Scientist: The binder covers a surface of helices and a connecting loop, where hydrophobic side chains lie among charged ones. The target is a three-helix bundle dimerization domain-containing protein from Actinomycetospora, and the binder is an antibody Fv.

Target sequence: MGGFSQQSANALHDVAERLVSRYGAHDDGRAAQIRRTVDAEAERFQDASVHAFVPILVERAVRGRLETGPRPDEVA

Starting Fv: VH: QVQLVESGPEMRKPGESLKISCKTSGYNFKHNSIAWVRQLPGKGLQWMGIISPLLGLTRYHPSVQGHVTMSTDSSLTTAYLQWSSLKASDTGIYYCARDSDYPDMDIVFDSWGQGTLVTVSS VL: DIQLTQSPDSLAVSLGERATINCKSSQSLFYSYDKKNYLAWYQHKSGQPPKLLFFWASTRESGVSDRFSGSGSGTDFTLTIDNLQAEDVALYYCQHSYYGSINFGQGTKLEIK

Folding the sequences together gives this model.
């Protein structure tokens, strides 16, 4: 999470753990995938210009991927 | 179709409490955040805050932080805006609005409620 | 804290003519990562909820007439309405969600001359 404040990094960790609680299904492999997906989505916001809404936007993006699969531009 | 239906007009005196509602339909409630936007007399639109119903994440505009509370009930697909102690300066129209999930990395409001008129006077 | 200033505050335009509404931000709304300008436009008719017209400055929302166009970048943005119709009488607002806040411009009232 380079470029984020400690407060923003804590908030993103909390988002990841809450999404693991909701979607992890008691599966360590699924939980790890969710955490990686949170990190990947958060990386798109490393420019400081949008920091305050990053947790909400990351939640939105990760929830979408968990329910609908990878975005079309990510399929090889 | 996506619909946001707000509760009806409210009349209150200063110091009274109030909870208004925004019932949603036509989409999965957990998929989108709900914002509250007000229009005070003679003023334009003012964002008040946004709440994520999936995780309960919130962000308030500083001018209303501590004065209002946003909440949701996913079983009723409803968002709420609540005051514990109204002021005369709270008189205005209160809209709920759905954050679109389409514009990647942006917050824009693609669906709005009809507005709730709140009148606070002695 | 980014302020949006619209001009004019009100304008009157004859039916069939072009209306132009400007929005200026106190800081750039351009995000270099995705090369988008994070500005939206709304129409607010009396007695109705606001309606989204454009996002990313120039991307038209579904169901919005092609008489409307959005343009601009950085700090200067324009909403243009060609062939003005009576149904276009409304308040128009620009909006951003940049730098940790959501702000609307003060609004522009459009009337038929």
């Amino acid at each position: 999470m380079g470029g984020f404040s400690q407060q923003s990094a804590n908030a993103l960790h909390d988002v990841a753990e809450r999404l693991v609680s909701r979607y992890g299904a008691h599966d360590d492999g699924r939980a790890a995938q969710i955490r990686r997906t949170v990190d990947a989505e958060a990386e798109r916001f490393q420019d400081a210009s949008v920091h305050a809404f990053v947790p909400i936007l990351v939640e939105r993006a990760v929830r979408g991927r968990l329910e609908t699969g990878p975005r079309p531009d990510e399929v090889a | 179709q996506v619909q946001l239906v707000e509760s009806g007009p409210e009349m209150r005196k200063p110091g009274e409490s109030l909870k208004i509602s925004c019932k949603t339909s036509g989409y999965n409630f957990k998929h989108n955040s709900i914002a509250w936007v007000r229009q005070l007399p003679g003023k334009g639109l003012q964002w008040m805050g946004i709440i994520s119903p999936l995780l309960g994440l919130t962000r308030y505009h500083p001018s209303v932080q501590g004065h209002v509370t946003m909440s949701t009930d996913s079983s009723l697909t409803t968002a709420y805006l609540q005051w514990s102690s109204l002021k005369a300066s709270d008189t205005g129209i209160y809209y709920c609005a759905r954050d679109s999930d389409y514009p990647d990395m942006d917050i824009v409001f693609d669906s709005w409620g009809q507005g709730t008129l709140v009148t606070v006077s002695s | 804290d980014i302020q949006l200033t619209q001009s004019p505050d009100s304008l009157a335009v004859s039916l069939g003519e072009r209306a132009t509404i400007n929005c200026k931000s106190s800081q750039s709304l351009f995000y270099s990562y995705d090369k988008k300008n994070y500005l939206a436009w709304y129409q607010h008719k009396s007695g109705q909820p606001p309606k989204l017209l454009f996002f990313w400055a120039s991307t038209r929302e579904s169901g919005v007439s092609d008489r409307f166009s959005g343009s601009g970048s950085g700090t200067d943005f324009t909403l243009t309405i060609d062939n003005l119709q009576a149904e276009d009488v409304a308040l128009y607002y620009c909006q951003h969600s940049y730098y940790g806040s959501i702000n609307f411009g003060q609004g522009t009232k459009l009337e038929i001359k």

Colleague: The structures and effects on binding are all a model's predictions, presumably reasonable but unmeasured. HC and LC mark the binder's heavy and light chains, and numbering runs sequentially along each chain. Each trial is compared with the parent sequence, the best design up to that point.

Scientist: HC L54, in CDR-H2, rests against target E59 and R63 and has a backbone hydrogen bond to R22. Is HC L54->S favourable or unfavourable for binding?

Colleague: Unfavourable, as predicted, so the parent sequence stays. The variant has no reliable pose. Serine is probably too small and polar to cover the carbon stretches of those target side chains.

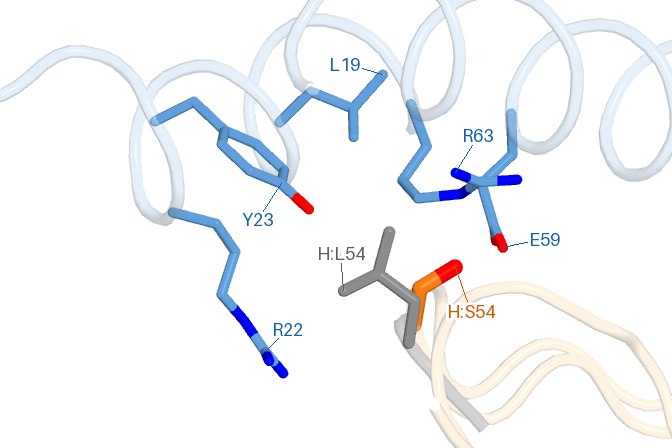
HC L54->S overlaid on the parent's pose near target R22, E59 and R63, with the old side chain gray, the new one orange and target residues blue. Here and below, any dashes link polar atoms that lie close in one sampled model; the text counts only contacts that most of the models share.

Scientist: Take HC L54->E at that same site, with LC D34->N, where the aspartate has no steady target contact. Is that an upgrade?

Colleague: No, a predicted downgrade, and both swaps are dropped. The pose is uncertain. Glutamate might repel target E59, though the LC swap could contribute too.

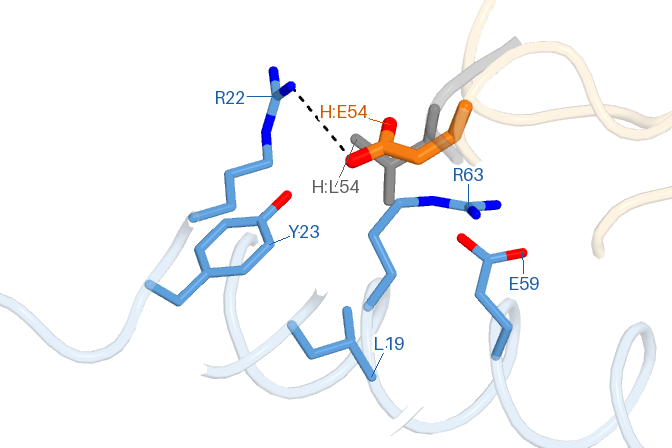
HC L54->E near target R22, E59 and R63.

Scientist: LC Y98, in CDR-L3, lies against target V50. Tell me plainly whether LC Y98->W helps or harms binding.

Colleague: Neither, really, in the prediction, so tyrosine stays. Tryptophan finds no steady contact here, which suggests that the V50 contact adds little in this sequence.

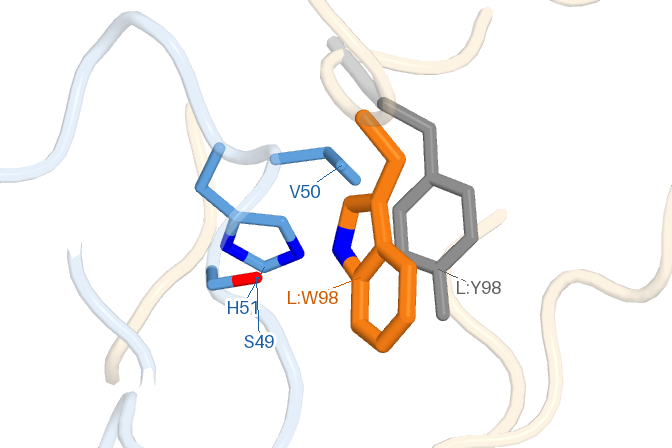
LC Y98->W beside target S49, V50 and H51.

Scientist: Now HC L54->F, L57->Y and D101->A together. HC L54 meets target R22, E59 and R63, HC L57 covers target P55, I56 and E59, and HC D101 touches target R60. Should we consider this a downgrade?

Colleague: Yes, a computed downgrade, and none is kept. No dependable pose emerges. Two aromatic rings may crowd CDR-H2, but their effect cannot be separated from losing the aspartate.

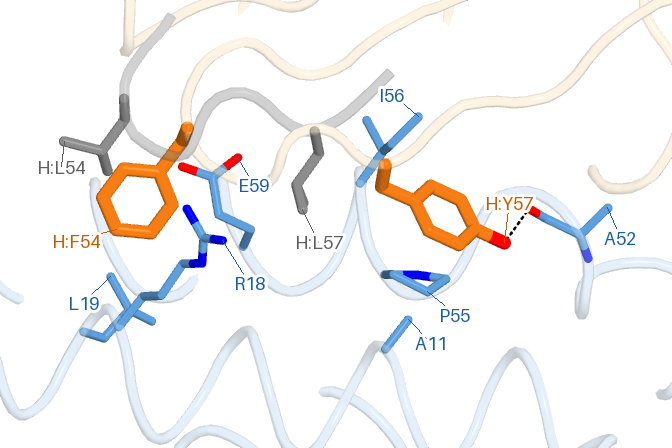
HC L54->F and L57->Y with target residues including P55, I56 and E59.

Scientist: HC D106, in CDR-H3, hydrogen-bonds to target R60 through its backbone. Briefly: HC D106->E and binding?

Colleague: It is predicted to impair it, so aspartate stays. The new contacts are uncertain. Since the charge is unchanged, the extra length may disturb the loop shape that presents the backbone to the target.

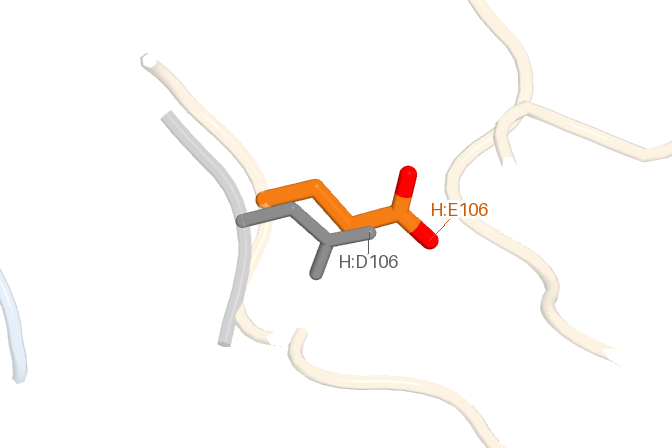
HC D106->E, with no target residue close enough to be drawn.

Scientist: HC L55 nestles against target V15, R18, L19 and E59, with a backbone hydrogen bond to R18. I'm worried HC L55->I might wreck binding. Should I be?

Colleague: Yes, binding is predicted to worsen, and the swap is dropped. The Fv cannot be placed with confidence. Isoleucine branches closer to the backbone than leucine, so shape probably matters here as well as hydrophobicity.

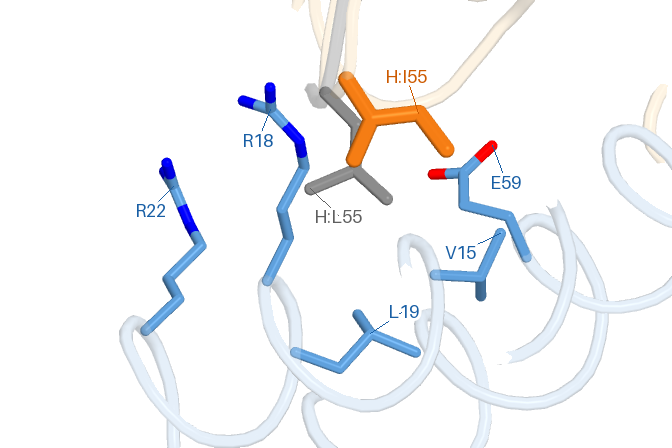
HC L55->I among target V15, R18, L19, R22 and E59.

Scientist: HC L55->F changes that same leucine, alongside HC M105->D and LC Y99->G. The methionine lies on target R44 and F45, while the tyrosine has no steady contact. Is the combination favourable or unfavourable?

Colleague: Favourable, by prediction, and all three enter the parent sequence. HC F55 keeps the backbone bond and covers target R18, L19, R22 and E59. HC D105 still meets target F45, and LC G99 grazes target V50. Elsewhere, HC D104 gains a backbone bond to target R60, while HC L57, D101 and I107 lose their packing against target E59, R60 and L57, respectively.

The ring may suit the long arginine side chains, aspartate may complement target R44, and glycine may give CDR-L3 room. This trial cannot divide the credit.

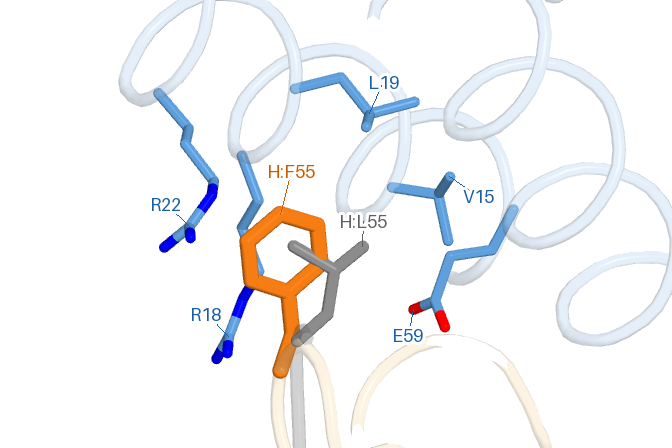
HC L55->F among target V15, R18, L19, R22 and E59.

Scientist: HC F55->W replaces that new ring, paired with LC Y31->W. This CDR-L1 tyrosine hydrogen-bonds to the backbone of target R44 and touches D47 and A48. Is the pair an upgrade?

Colleague: No, a large predicted downgrade, so neither is kept. There is no trustworthy pose. Tryptophan may be too bulky at either site, and it lacks the tyrosine's hydroxyl.

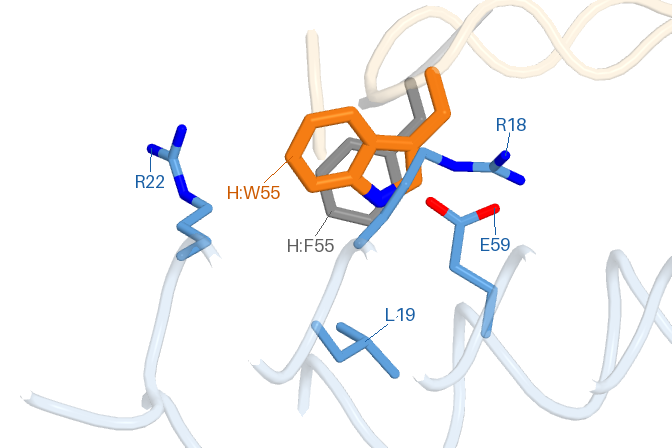
HC F55->W near target R18, L19, R22 and E59.

Scientist: HC I107 sits against target F53, and LC Y33 just brushes target R44. Tell me plainly whether HC I107->T with LC Y33->F helps or harms.

Colleague: It harms predicted binding badly, and the parent sequence stands. With the pose unresolved, I can only suggest that the smaller, polar threonine covers target F53 poorly. The lost LC hydroxyl may matter too.

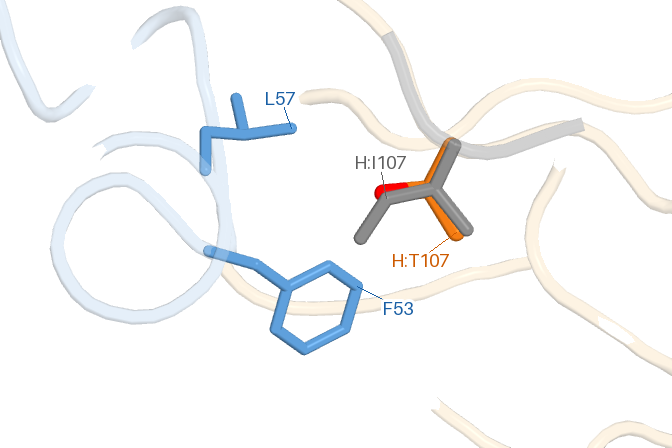
HC I107->T beside target F53 and L57.

Scientist: Consider HC F55->V, S100->W and D104->T. The ring covers target R18, L19, R22 and E59. Both other residues make backbone bonds to target R60, and the aspartate forms a salt bridge with target R44. Should this count as a downgrade?

Colleague: Yes, a steep one in the prediction, and all three are discarded. No pose is convincing. Valine has less reach, threonine cannot form the salt bridge, and tryptophan may distort CDR-H3. Any of these could be responsible.

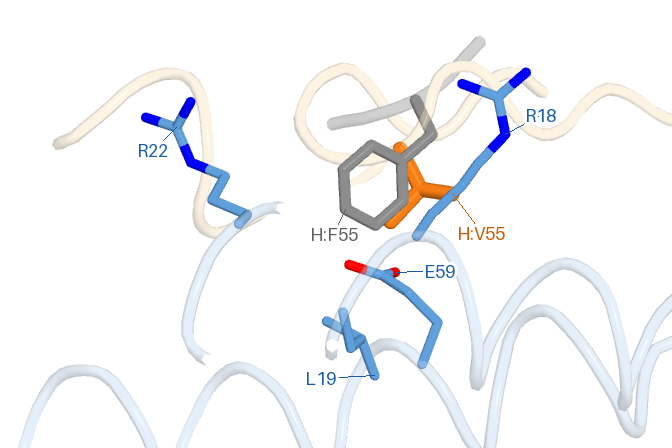
HC F55->V near target R18, L19, R22 and E59.

Scientist: HC D105 touches target F45, and HC I107 touches target F53. Briefly: HC D105->E plus I107->Y, and binding?

Colleague: They are expected to impair it greatly, so neither carries forward. The placement is unreliable, but both side chains grow, and CDR-H3 may lack room for them.

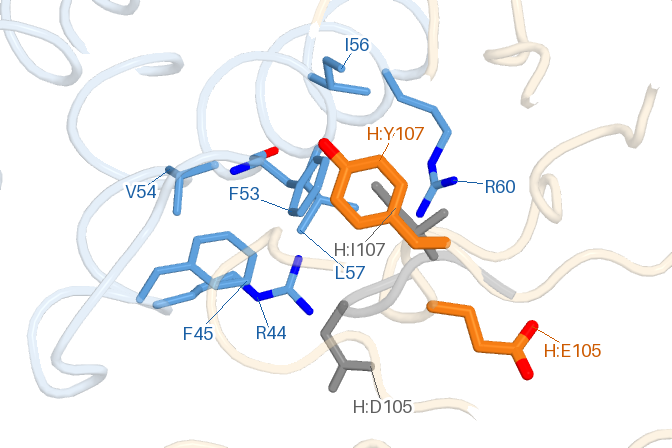
HC I107->Y and D105->E overlaid on the parent's pose near target R44, F45, F53, L57 and R60.

Scientist: LC G100 only skims target V50 and A52. I'm worried LC G100->L might wreck binding. Should I be?

Colleague: No, it is predicted to enhance it greatly, and it joins the parent sequence. Leucine settles against target V50. HC I107 regains target L57, while HC R59 loses target A52. This single swap earns the credit, probably by adding hydrophobic cover where glycine has no side chain.

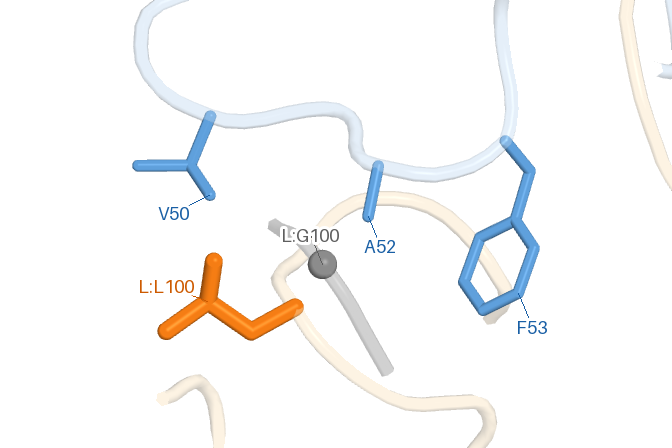
LC G100->L beside target V50, A52 and F53.

Scientist: Next come HC F55->L and S100->N. The ring still lies on target R18, L19, R22 and E59, and the serine's backbone bonds to target R60. Favourable or unfavourable?

Colleague: Strongly unfavourable, as modelled, and both are dropped. Leucine trades target L19 for V15, and asparagine keeps the backbone bond. HC L54 gains a backbone bond to target R22 and HC L57 reaches target E59, but HC I50 loses target I56. Leucine may fill the site less well than the ring, or asparagine may strain CDR-H3. The contacts do not explain so large a fall.

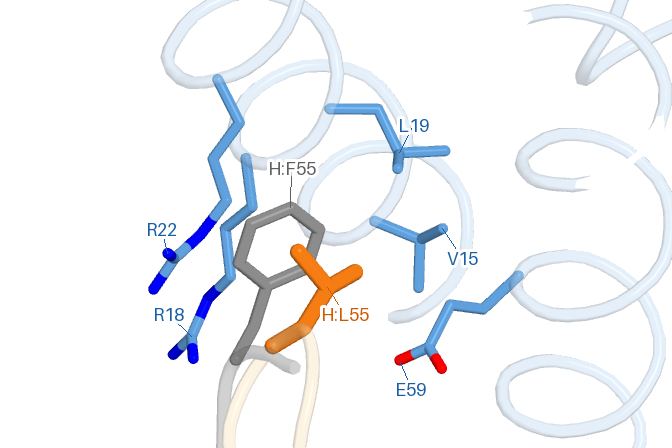
HC F55->L among target V15, R18, L19, R22 and E59.

Scientist: HC K30 sits near the like charge of target R22. LC Y31 now hydrogen-bonds to the backbones of target R44 and D47, and lies against those residues, F45 and A48. Is HC K30->Y with LC Y31->F an upgrade?

Colleague: No, a large computed downgrade, so the parent sequence stays. HC Y30 only grazes target R22 and R63. LC F31 still touches target D47 and A48 but makes no hydrogen bonds, and HC I50 loses target I56. The missing hydroxyl is a plausible cause, though the trial does not isolate it.

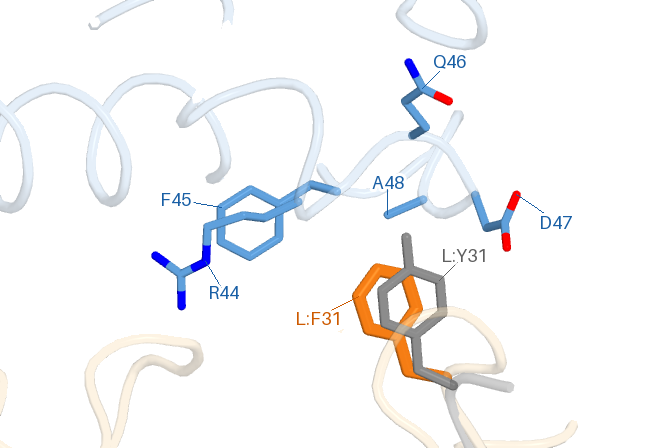
LC Y31->F beside target R44, F45, D47 and A48.

Scientist: HC R59 rests on target F53, and LC Y98 now meets target A48 and H51. Tell me plainly whether HC R59->I with LC Y98->W helps or harms.

Colleague: It helps, by prediction, and both are kept. HC I59 stays on target F53, while LC W98 touches target F45 as well as A48 and H51. HC L54 loses its packing against target R22. Isoleucine may be a better hydrophobic partner for the target's ring. The tryptophan swap looks neutral alone in the starting sequence, so the gain could come from isoleucine, from tryptophan in the altered CDR-L3, or from both.

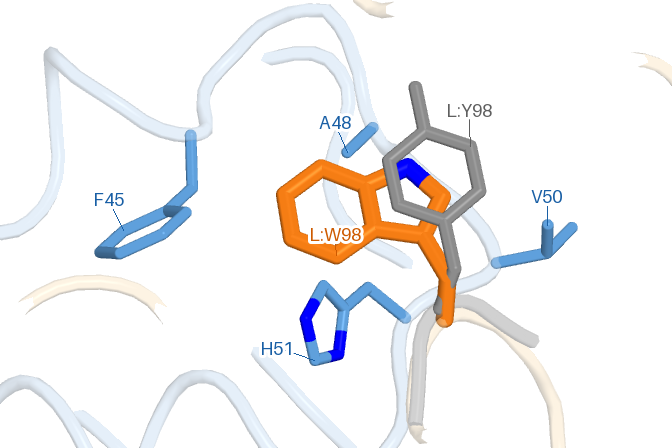
LC Y98->W near target F45, A48, V50 and H51.

Scientist: Which design is best overall?

Colleague: The one carrying HC L55->F, R59->I and M105->D with LC Y98->W, Y99->G and G100->L. It is predicted to bind far better than the start, and its interface is modelled with confidence.

Final Fv: VH: QVQLVESGPEMRKPGESLKISCKTSGYNFKHNSIAWVRQLPGKGLQWMGIISPLFGLTIYHPSVQGHVTMSTDSSLTTAYLQWSSLKASDTGIYYCARDSDYPDDDIVFDSWGQGTLVTVSS VL: DIQLTQSPDSLAVSLGERATINCKSSQSLFYSYDKKNYLAWYQHKSGQPPKLLFFWASTRESGVSDRFSGSGSGTDFTLTIDNLQAEDVALYYCQHSWGLSINFGQGTKLEIK

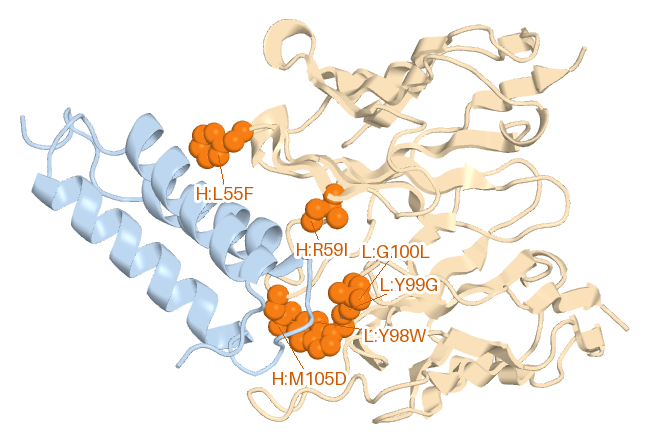
The final complex, with the target pale blue, the binder pale orange and side chains that differ from the start as orange spheres.

Scientist: What does this target want from a binder?

Colleague: The predictions favour hydrophobic cover around target F53, supplied by HC W47, I50, I59 and I107 and LC I102. Along the helices, they favour leucine at HC 54 and 57, and phenylalanine at HC 55 against target R18, L19 and R22.

The target's charged residues take polar partners. Target R60 pairs with HC D99 and the CDR-H3 backbone, and target R44 with HC D104 and D105. HC S52 hydrogen-bonds to target E59, and HC H31 to target R63 and E67.

Around the target's loop, the favoured design has tyrosine at LC 31, an aromatic at LC 98, and glycine at LC 99, whose backbone bonds to that of target A52. Leucine at LC 100 gives the clearest single predicted gain, although its contact with target V50 is not evident in the final complex.

The predictions argue against serine at HC 54, isoleucine at HC 55 and a longer acid at HC 106. Less certainly, because those swaps come in combinations, they also discourage valine or tryptophan at HC 55, threonine or tyrosine at HC 107, and removing the hydroxyl of LC Y31.